A serine flanked by an aspartate and a leucine marks this site on the actinorhodin polyketide synthase acyl carrier protein from Pseudonocardia. In acyl carrier proteins, this serine bears the phosphopantetheine arm.

The target sequence is: MDRTTTPEQEKLDAPLLAELMTRAAGAPESVPGDFLDAPFEDLGYDSLALLETAGLIQARWSTALPDAVVVEARTPRELIALVNDAIASR

The starting design, a 65-residue minibinder, is: SPLSARDERILKILRRKFPPEDAAEIERTLRERADVLDEPEVEAIFREWYLGRRSAEEVVRELRR

In silico complex, binder last:
């Protein structure tokens, strides 16, 4: 079994996060600079949009993300780190 | 009236999670009240609903307060 088989993706990355955000609450706003370092506020994402996105993440990787921890992530980079730590701890 | 980008995101979430008739009533109410509600008020009302602490009927009531 190689890395190109199931599961389709073992870790969250920026393209997949943007896809899940779009599915959850609509496309994030375009920003100058790196998407990974843009505050969620600048992407138009409030706590509700983050919680819905986190719900899709939890379902995809069968992992738990506490609501309080999710809403403390300020940027996509921080959220990805939290998620990948949770995935690794499954 | 036109909704803010935040309110449009709320409606996208609502349409995914609730029956169409409940979503339609909430959308209608939000559009009626958009000029008088500020974004923190709207977010708080919908957060309580998302967390299971408020019904769709209660959301409509809060939006009309």
């Amino acid at each position: 079994m190689d890395r190109t088989t199931t599961p389709e993706q073992e870790k969250l990355d920026a393209p997949l996060l943007a896809e899940l955000m779009t599915r959850a609450a609509g496309a994030p706003e375009s920003v100058p600079g790196d998407f990974l370092d843009a505050p969620f506020e600048d992407l138009g994402y409030d706590s509700l949009a983050l919680l819905e996105t986190a719900g899709l993440i939890q379902a995809r990787w069968s992992t738990a993300l506490p609501d309080a921890v999710v809403v403390e992530a300020r940027t996509p980079r921080e959220l990805i780190a939290l998620v990948n730590d949770a995935i690794a701890s499954r | 009236s036109p909704l803010s980008a935040r309110d449009e995101r709320i409606l996208k979430i609502l349409r995914r999670k609730f029956p169409p008739e409940d979503a339609a009533e909430i959308e209608r109410t939000l559009r009626e009240r958009a000029d008088v509600l500020d974004e923190p008020e709207v977010e708080a009302i919908f957060r309580e609903w998302y967390l299971g602490r408020r019904s769709a009927e209660e959301v409509v009531r809060e939006l009309r307060r």

All structures, and all verdicts on whether a swap strengthens, weakens or maintains binding, are computed rather than measured.

The serine, S47, lies between an exposed hydrophobic patch (L48, L51) and the acidic D46, with E52 and a loop spanning A25 to E29 nearby. The binder meets this surface with helices 1 and 3 and the loop after helix 1. Each variant is compared with the parent sequence, meaning the best design up to that point.

The first variant, K12Q with Y50N, is predicted to impair binding. In the parent, binder K12 rests against target A25 and G26, while binder Y50 covers target L48, L51 and E52 and hydrogen-bonds to E52. Asparagine is probably too small to replace the ring, but the variant cannot be placed reliably and neither swap is isolated.

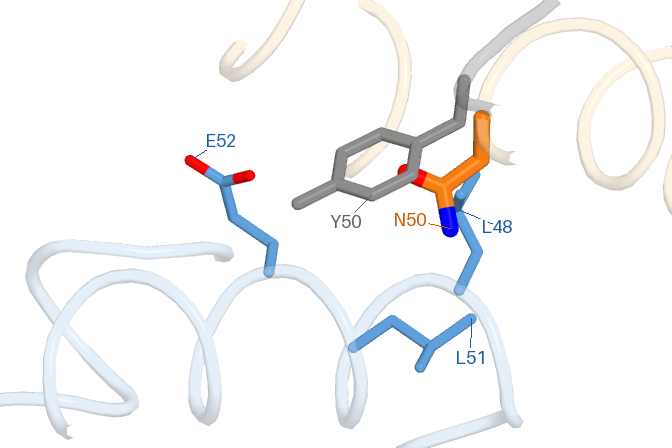
Y50N is overlaid on the parent pose near target L48, L51 and E52, with the old side chain gray, the new one orange and target residues blue. Each close-up shows one of several predicted models, with close polar atoms joined by dashes; some don't hold up in repeat predictions, and the text doesn't count them.

Combining K12R, E43F and Y50F is computed to be unfavorable. Binder E43, on helix 3, hydrogen-bonds to the backbone and side chain of target S47, despite the like charge of target D46 close by. Phenylalanine can reproduce neither these bonds nor that of the tyrosine hydroxyl, a possible explanation in the absence of a dependable pose.

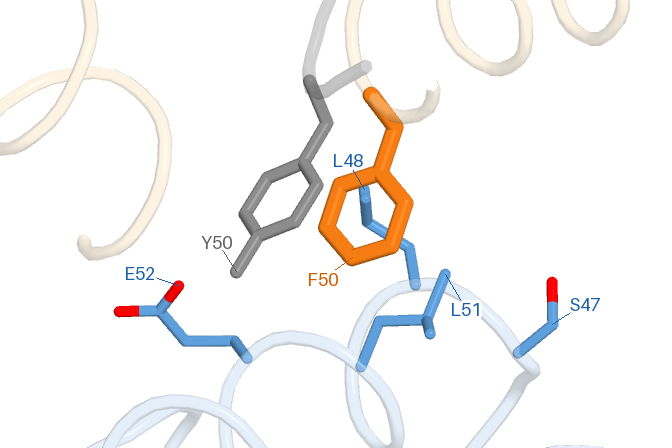
Y50F is superimposed on the parent pose beside target S47, L48, L51 and E52.

With R16E, K17T and E43F, predicted affinity falls sharply. Binder loop residues R16 and K17 both form salt bridges with target E52 in the parent. The variant's placement is uncertain, but reversing one charge and removing the other, while giving up the bonds to target S47, plausibly suits this acidic surface poorly.

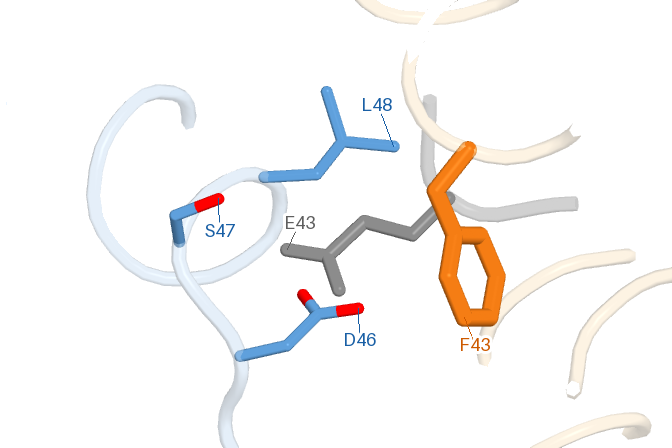
E43F is laid onto the parent pose next to target D46, S47 and L48.

The predicted effect of R6Y, K12M and I13R is negative. On binder helix 1, R6 originally lies against target D46, and I13 against target A25, L48 and E52. Arginine may fit the partly nonpolar surroundings of position 13 badly, although no reliable complex emerges and the other swaps may contribute.

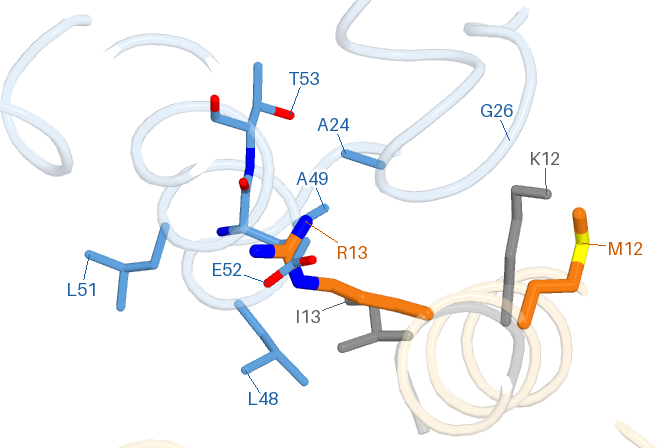
I13R and K12M are overlaid on the parent pose among target A24, G26, L48, A49 and E52.

Y50F alone is predicted to impair binding. This swap keeps the aromatic ring and removes only the hydroxyl that bonds to target E52. The new contacts are unresolved, but the comparison suggests that hydrophobic cover of the target leucines is only part of what the tyrosine provides.

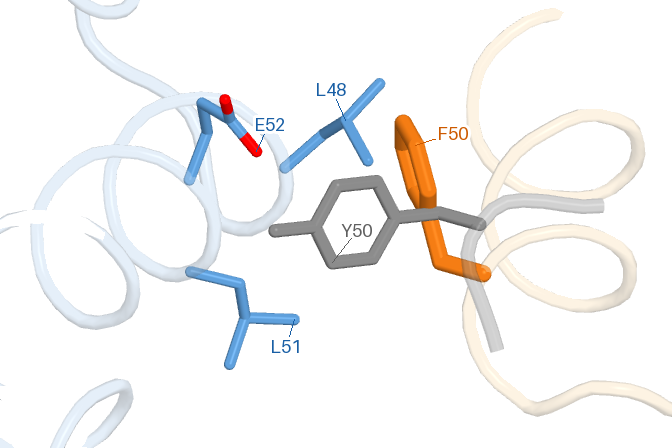
Y50F is shown on the parent pose with target L48, L51 and E52.

For K12R with K17F, predicted affinity falls. An aromatic ring at binder position 17 cannot keep the salt bridge to target E52. That loss is a reasonable suspect, though the variant has no trustworthy pose and the swaps are not separated.

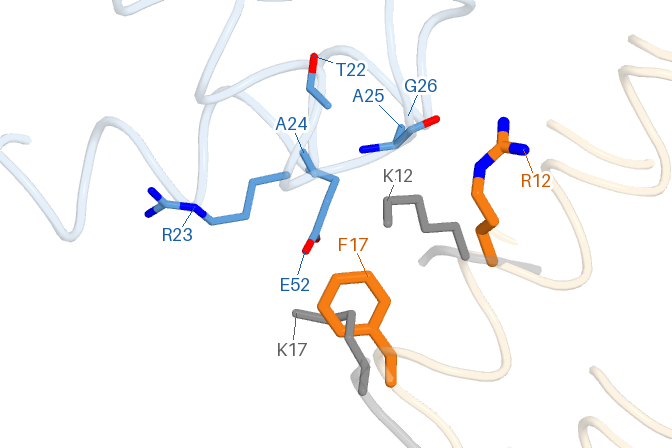
K12R and K17F are superimposed on the parent pose, with target T22 to G26 and E52.

The variant carrying R9M, K17T and R65Q is computed to be unfavorable. In the parent, binder R9 hydrogen-bonds to the backbone of target A25, G26, A27, L43 and G44, leans on Y45 and pairs with E29, whereas binder R65 makes no lasting contact. The new arrangement is uncertain, but methionine and threonine presumably forfeit the polar network of R9 and the salt bridge of K17.

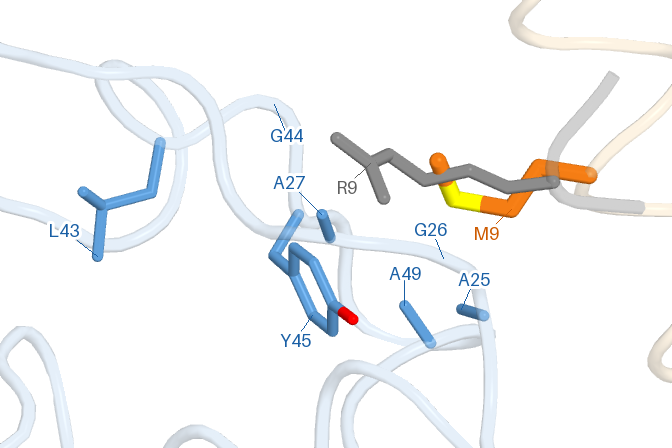
R9M is shown among target A25, G26, A27, L43, G44 and Y45.

R9F with Y50R has a strongly negative predicted effect. Phenylalanine offers the target loops no side-chain hydrogen bond donor, and arginine puts a flexible, charged group where a ring covered the target leucines. Both binder helices may thus lose their hold, though the model settles on no clear placement.

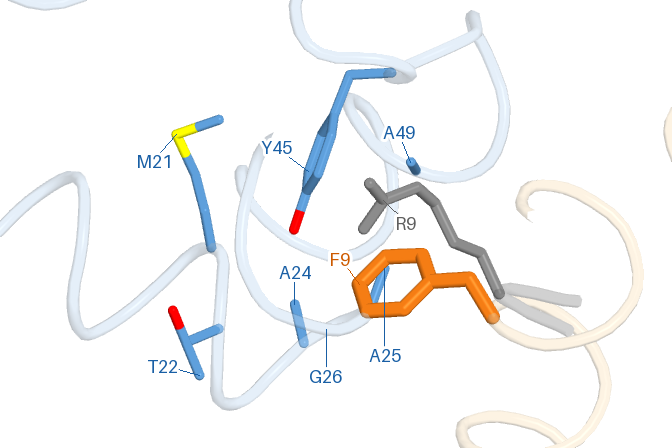
R9F is laid onto the parent pose near target A24, A25, G26 and Y45.

Together, E43F and Y50R are predicted to impair binding. These swaps replace the helix 3 side chains that bond to target S47 and E52. Arginine could in principle pair with E52, but no dependable structure shows this, and any such gain appears insufficient.

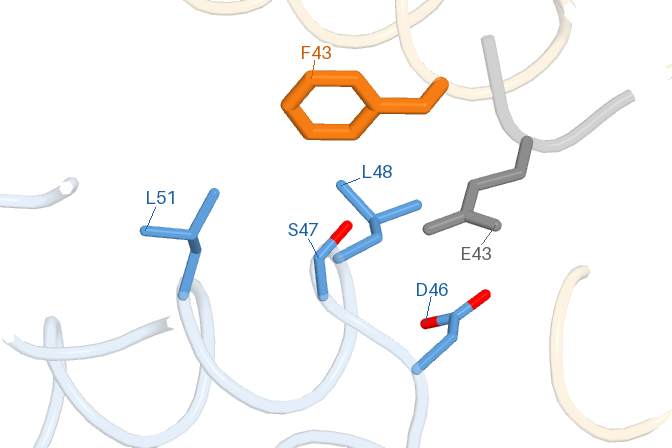
E43F is overlaid on the parent pose beside target D46, S47, L48 and L51.

With R6V and E43N, predicted affinity falls. Both original binder residues touch target D46. Asparagine removes a like charge near that aspartate, but valine removes an opposite one, and a neutral amide may accept hydrogen bonds from target S47 less well. The variant's own contacts remain undetermined.

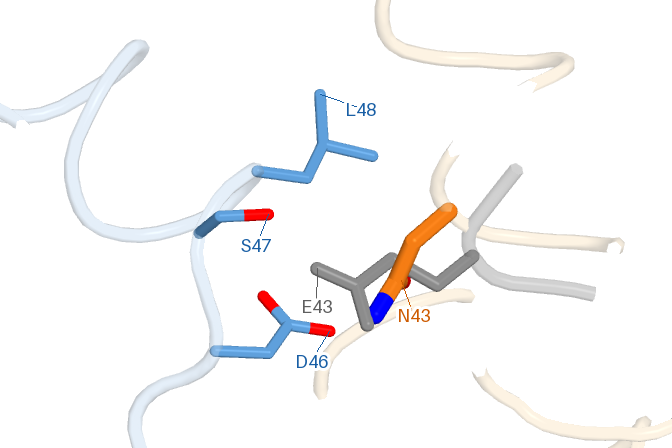
E43N is shown with target D46, S47 and L48.

The pairing of R6M and Y50D is computed to be highly unfavorable. Aspartate takes the ring away from target L48 and L51 and would bring negative charge toward target E52, while methionine removes positive charge near target D46. Lost packing and poorer electrostatics are likely causes, with no reliable pose to confirm them.

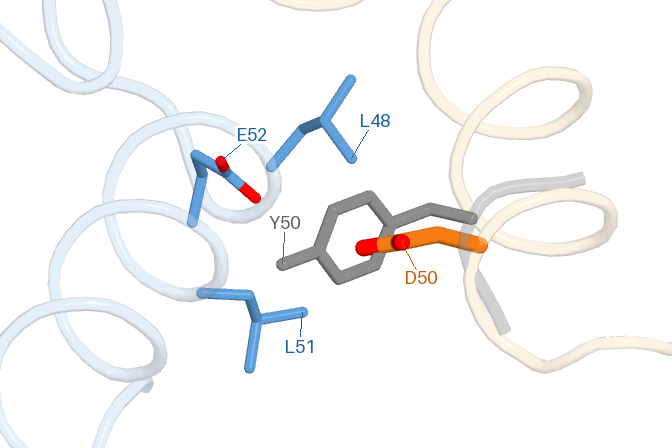
Y50D is superimposed on the parent pose against target L48, L51 and E52.

The combination of R16P, T29I and L51M is predicted to improve binding. Binder P16 gives up the salt bridge to target E52, and position 29, on helix 2, has no persistent target contact before or after. Binder M51 grazes target D67, as the leucine did, and now also target L51. These contacts do not explain the gain, though they suggest that the R16 bridge is dispensable. All three swaps enter the parent sequence.

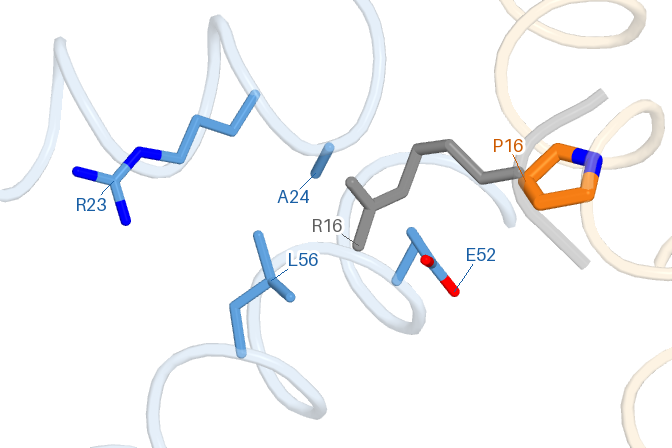
R16P is shown with target R23, A24, E52 and L56.

On this background, E43D has a positive predicted effect and is carried forward. The shorter acid keeps the hydrogen bonds to target S47 and remains near target D46. Elsewhere, binder I10 regains contact with target L48, binder W49 joins it there, and binder R47 settles against target S47, while binder R9 loses its bond to target L43. A shorter reach may let the helices sit more snugly around the target serine and leucine.

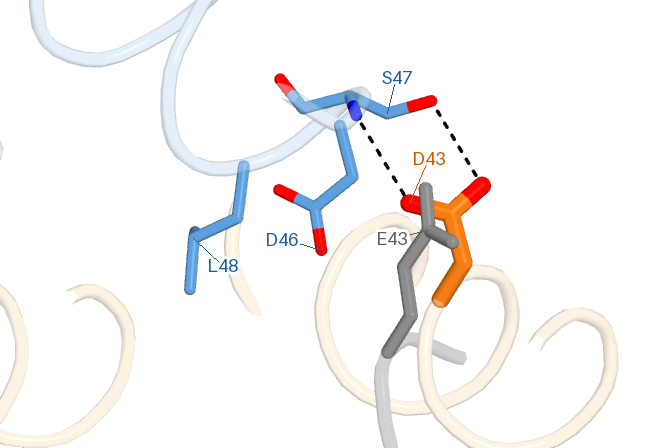
E43D is shown beside target D46, S47 and L48.

With R9M and M51E, predicted affinity falls steeply. Methionine cannot maintain the backbone bonds or salt bridge of binder R9, and glutamate introduces an acid where binder M51 now rests against target D67. Repulsion there may compound the loss, although the variant cannot be positioned with confidence.

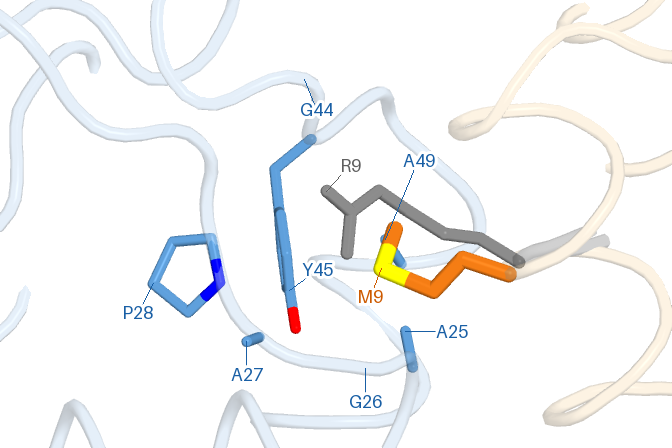
R9M is laid onto the parent pose among target A25 to P28, G44 and Y45.

K12R with F18M is computed to be favorable, and both swaps join the parent sequence. Binder K12 only lay against target A24, A25 and G26, whereas R12 hydrogen-bonds to the backbone of target T22 and R23 while still touching A25. Binder position 18 has no stable target contact in either form, and binder D43 loses its packing against target D46. The new backbone bonds are the likeliest source of the gain, but K12R is not isolated, and its earlier appearances suggest that accompanying swaps can outweigh any benefit.

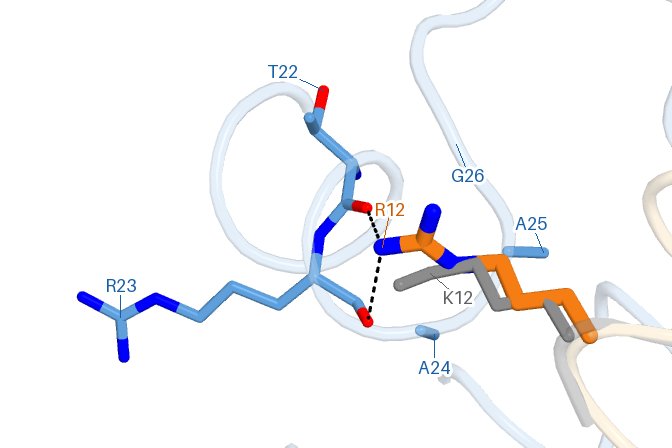
K12R is shown alongside target T22, R23, A24, A25 and G26.

The single swap R9G is predicted to impair binding severely. Glycine only brushes target A25, losing the arginine's backbone bonds, its contact with target Y45 and its salt bridge to target E29. Binder R6 gains contact with target D46, but binder R12 loses its bond to target T22, and binder I13 and R47 lose packing against target A25 and S47, respectively. R9 therefore appears to steady the wider interface, though glycine may also weaken helix 1.

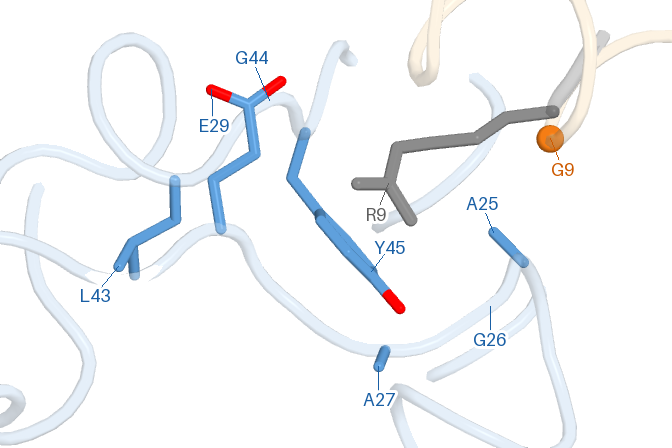
R9G is shown among target A25, G26, A27, E29, G44 and Y45.

For R9M, I10N and D43Q, the predicted effect is strongly negative. Binder M9 still lies against target A25 and Y45 but makes none of the polar contacts, Q43 only skims target S47, and R12 loses its bonds to target T22 and R23. Binder N10 stays on target L48 and adds a hydrogen bond to target D46, while binder R6 and R47 gain contact with target D46 and L51, respectively. These additions apparently cannot replace the lost hydrogen bonds.

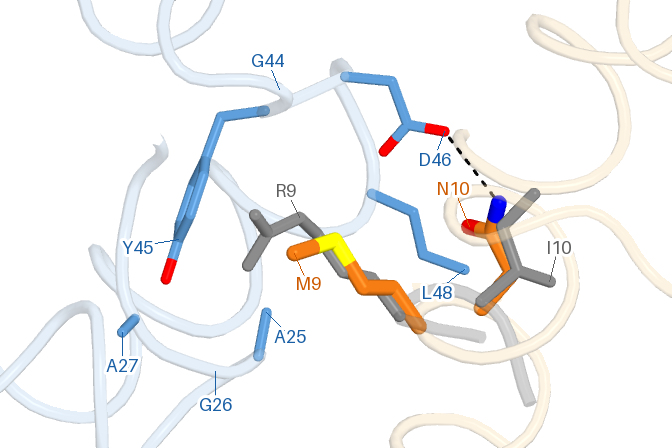
R9M and I10N are shown with target A25, G26, G44, Y45, D46 and L48.

The best design overall carries K12R, R16P, F18M, T29I, E43D and L51M. Its interface is modelled with confidence, and it is predicted to bind far better than the starting design.

Its sequence is: SPLSARDERILRILRPKMPPEDAAEIERILRERADVLDEPEVDAIFREWYMGRRSAEEVVRELRR

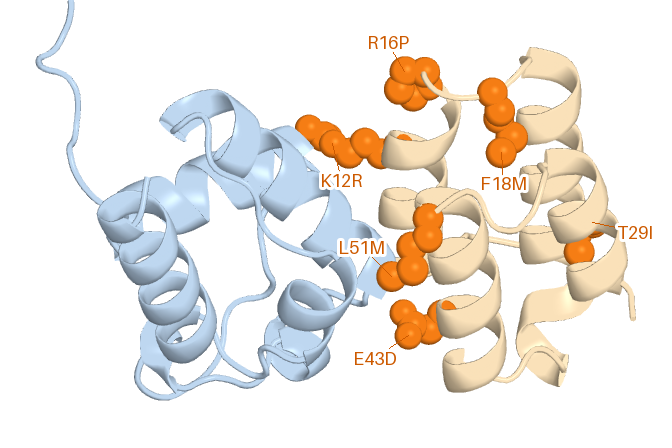
The whole final complex is shown with the target pale blue, the binder pale orange and the side chains that differ from the start as orange spheres.

Against this target, the predictions favor a binder that offers hydrogen bond donors to exposed backbone and surrounds target L48 with nonpolar side chains. On helix 1, this means arginine at position 9, probably arginine at 12, and hydrophobic residues such as isoleucine at 10 and 13. On helix 3, it means a short acid at 43 to engage target S47, aromatic F46 and W49 beside target L48, and tyrosine at 50, whose ring covers the target leucines while its hydroxyl reaches target E52. Binder K17 also pairs with that glutamate, and binder M51 provides an uncharged contact with target D67.

Single swaps support the preferences at binder positions 9, 43 and 50, while the others rest on combined swaps or modelled contacts. The predictions disfavor replacing R9, even with a side chain that preserves its packing, and removing the hydroxyl of Y50. Less directly, they argue against neutral or bulky residues at 43 and against new acids facing target E52 or D67.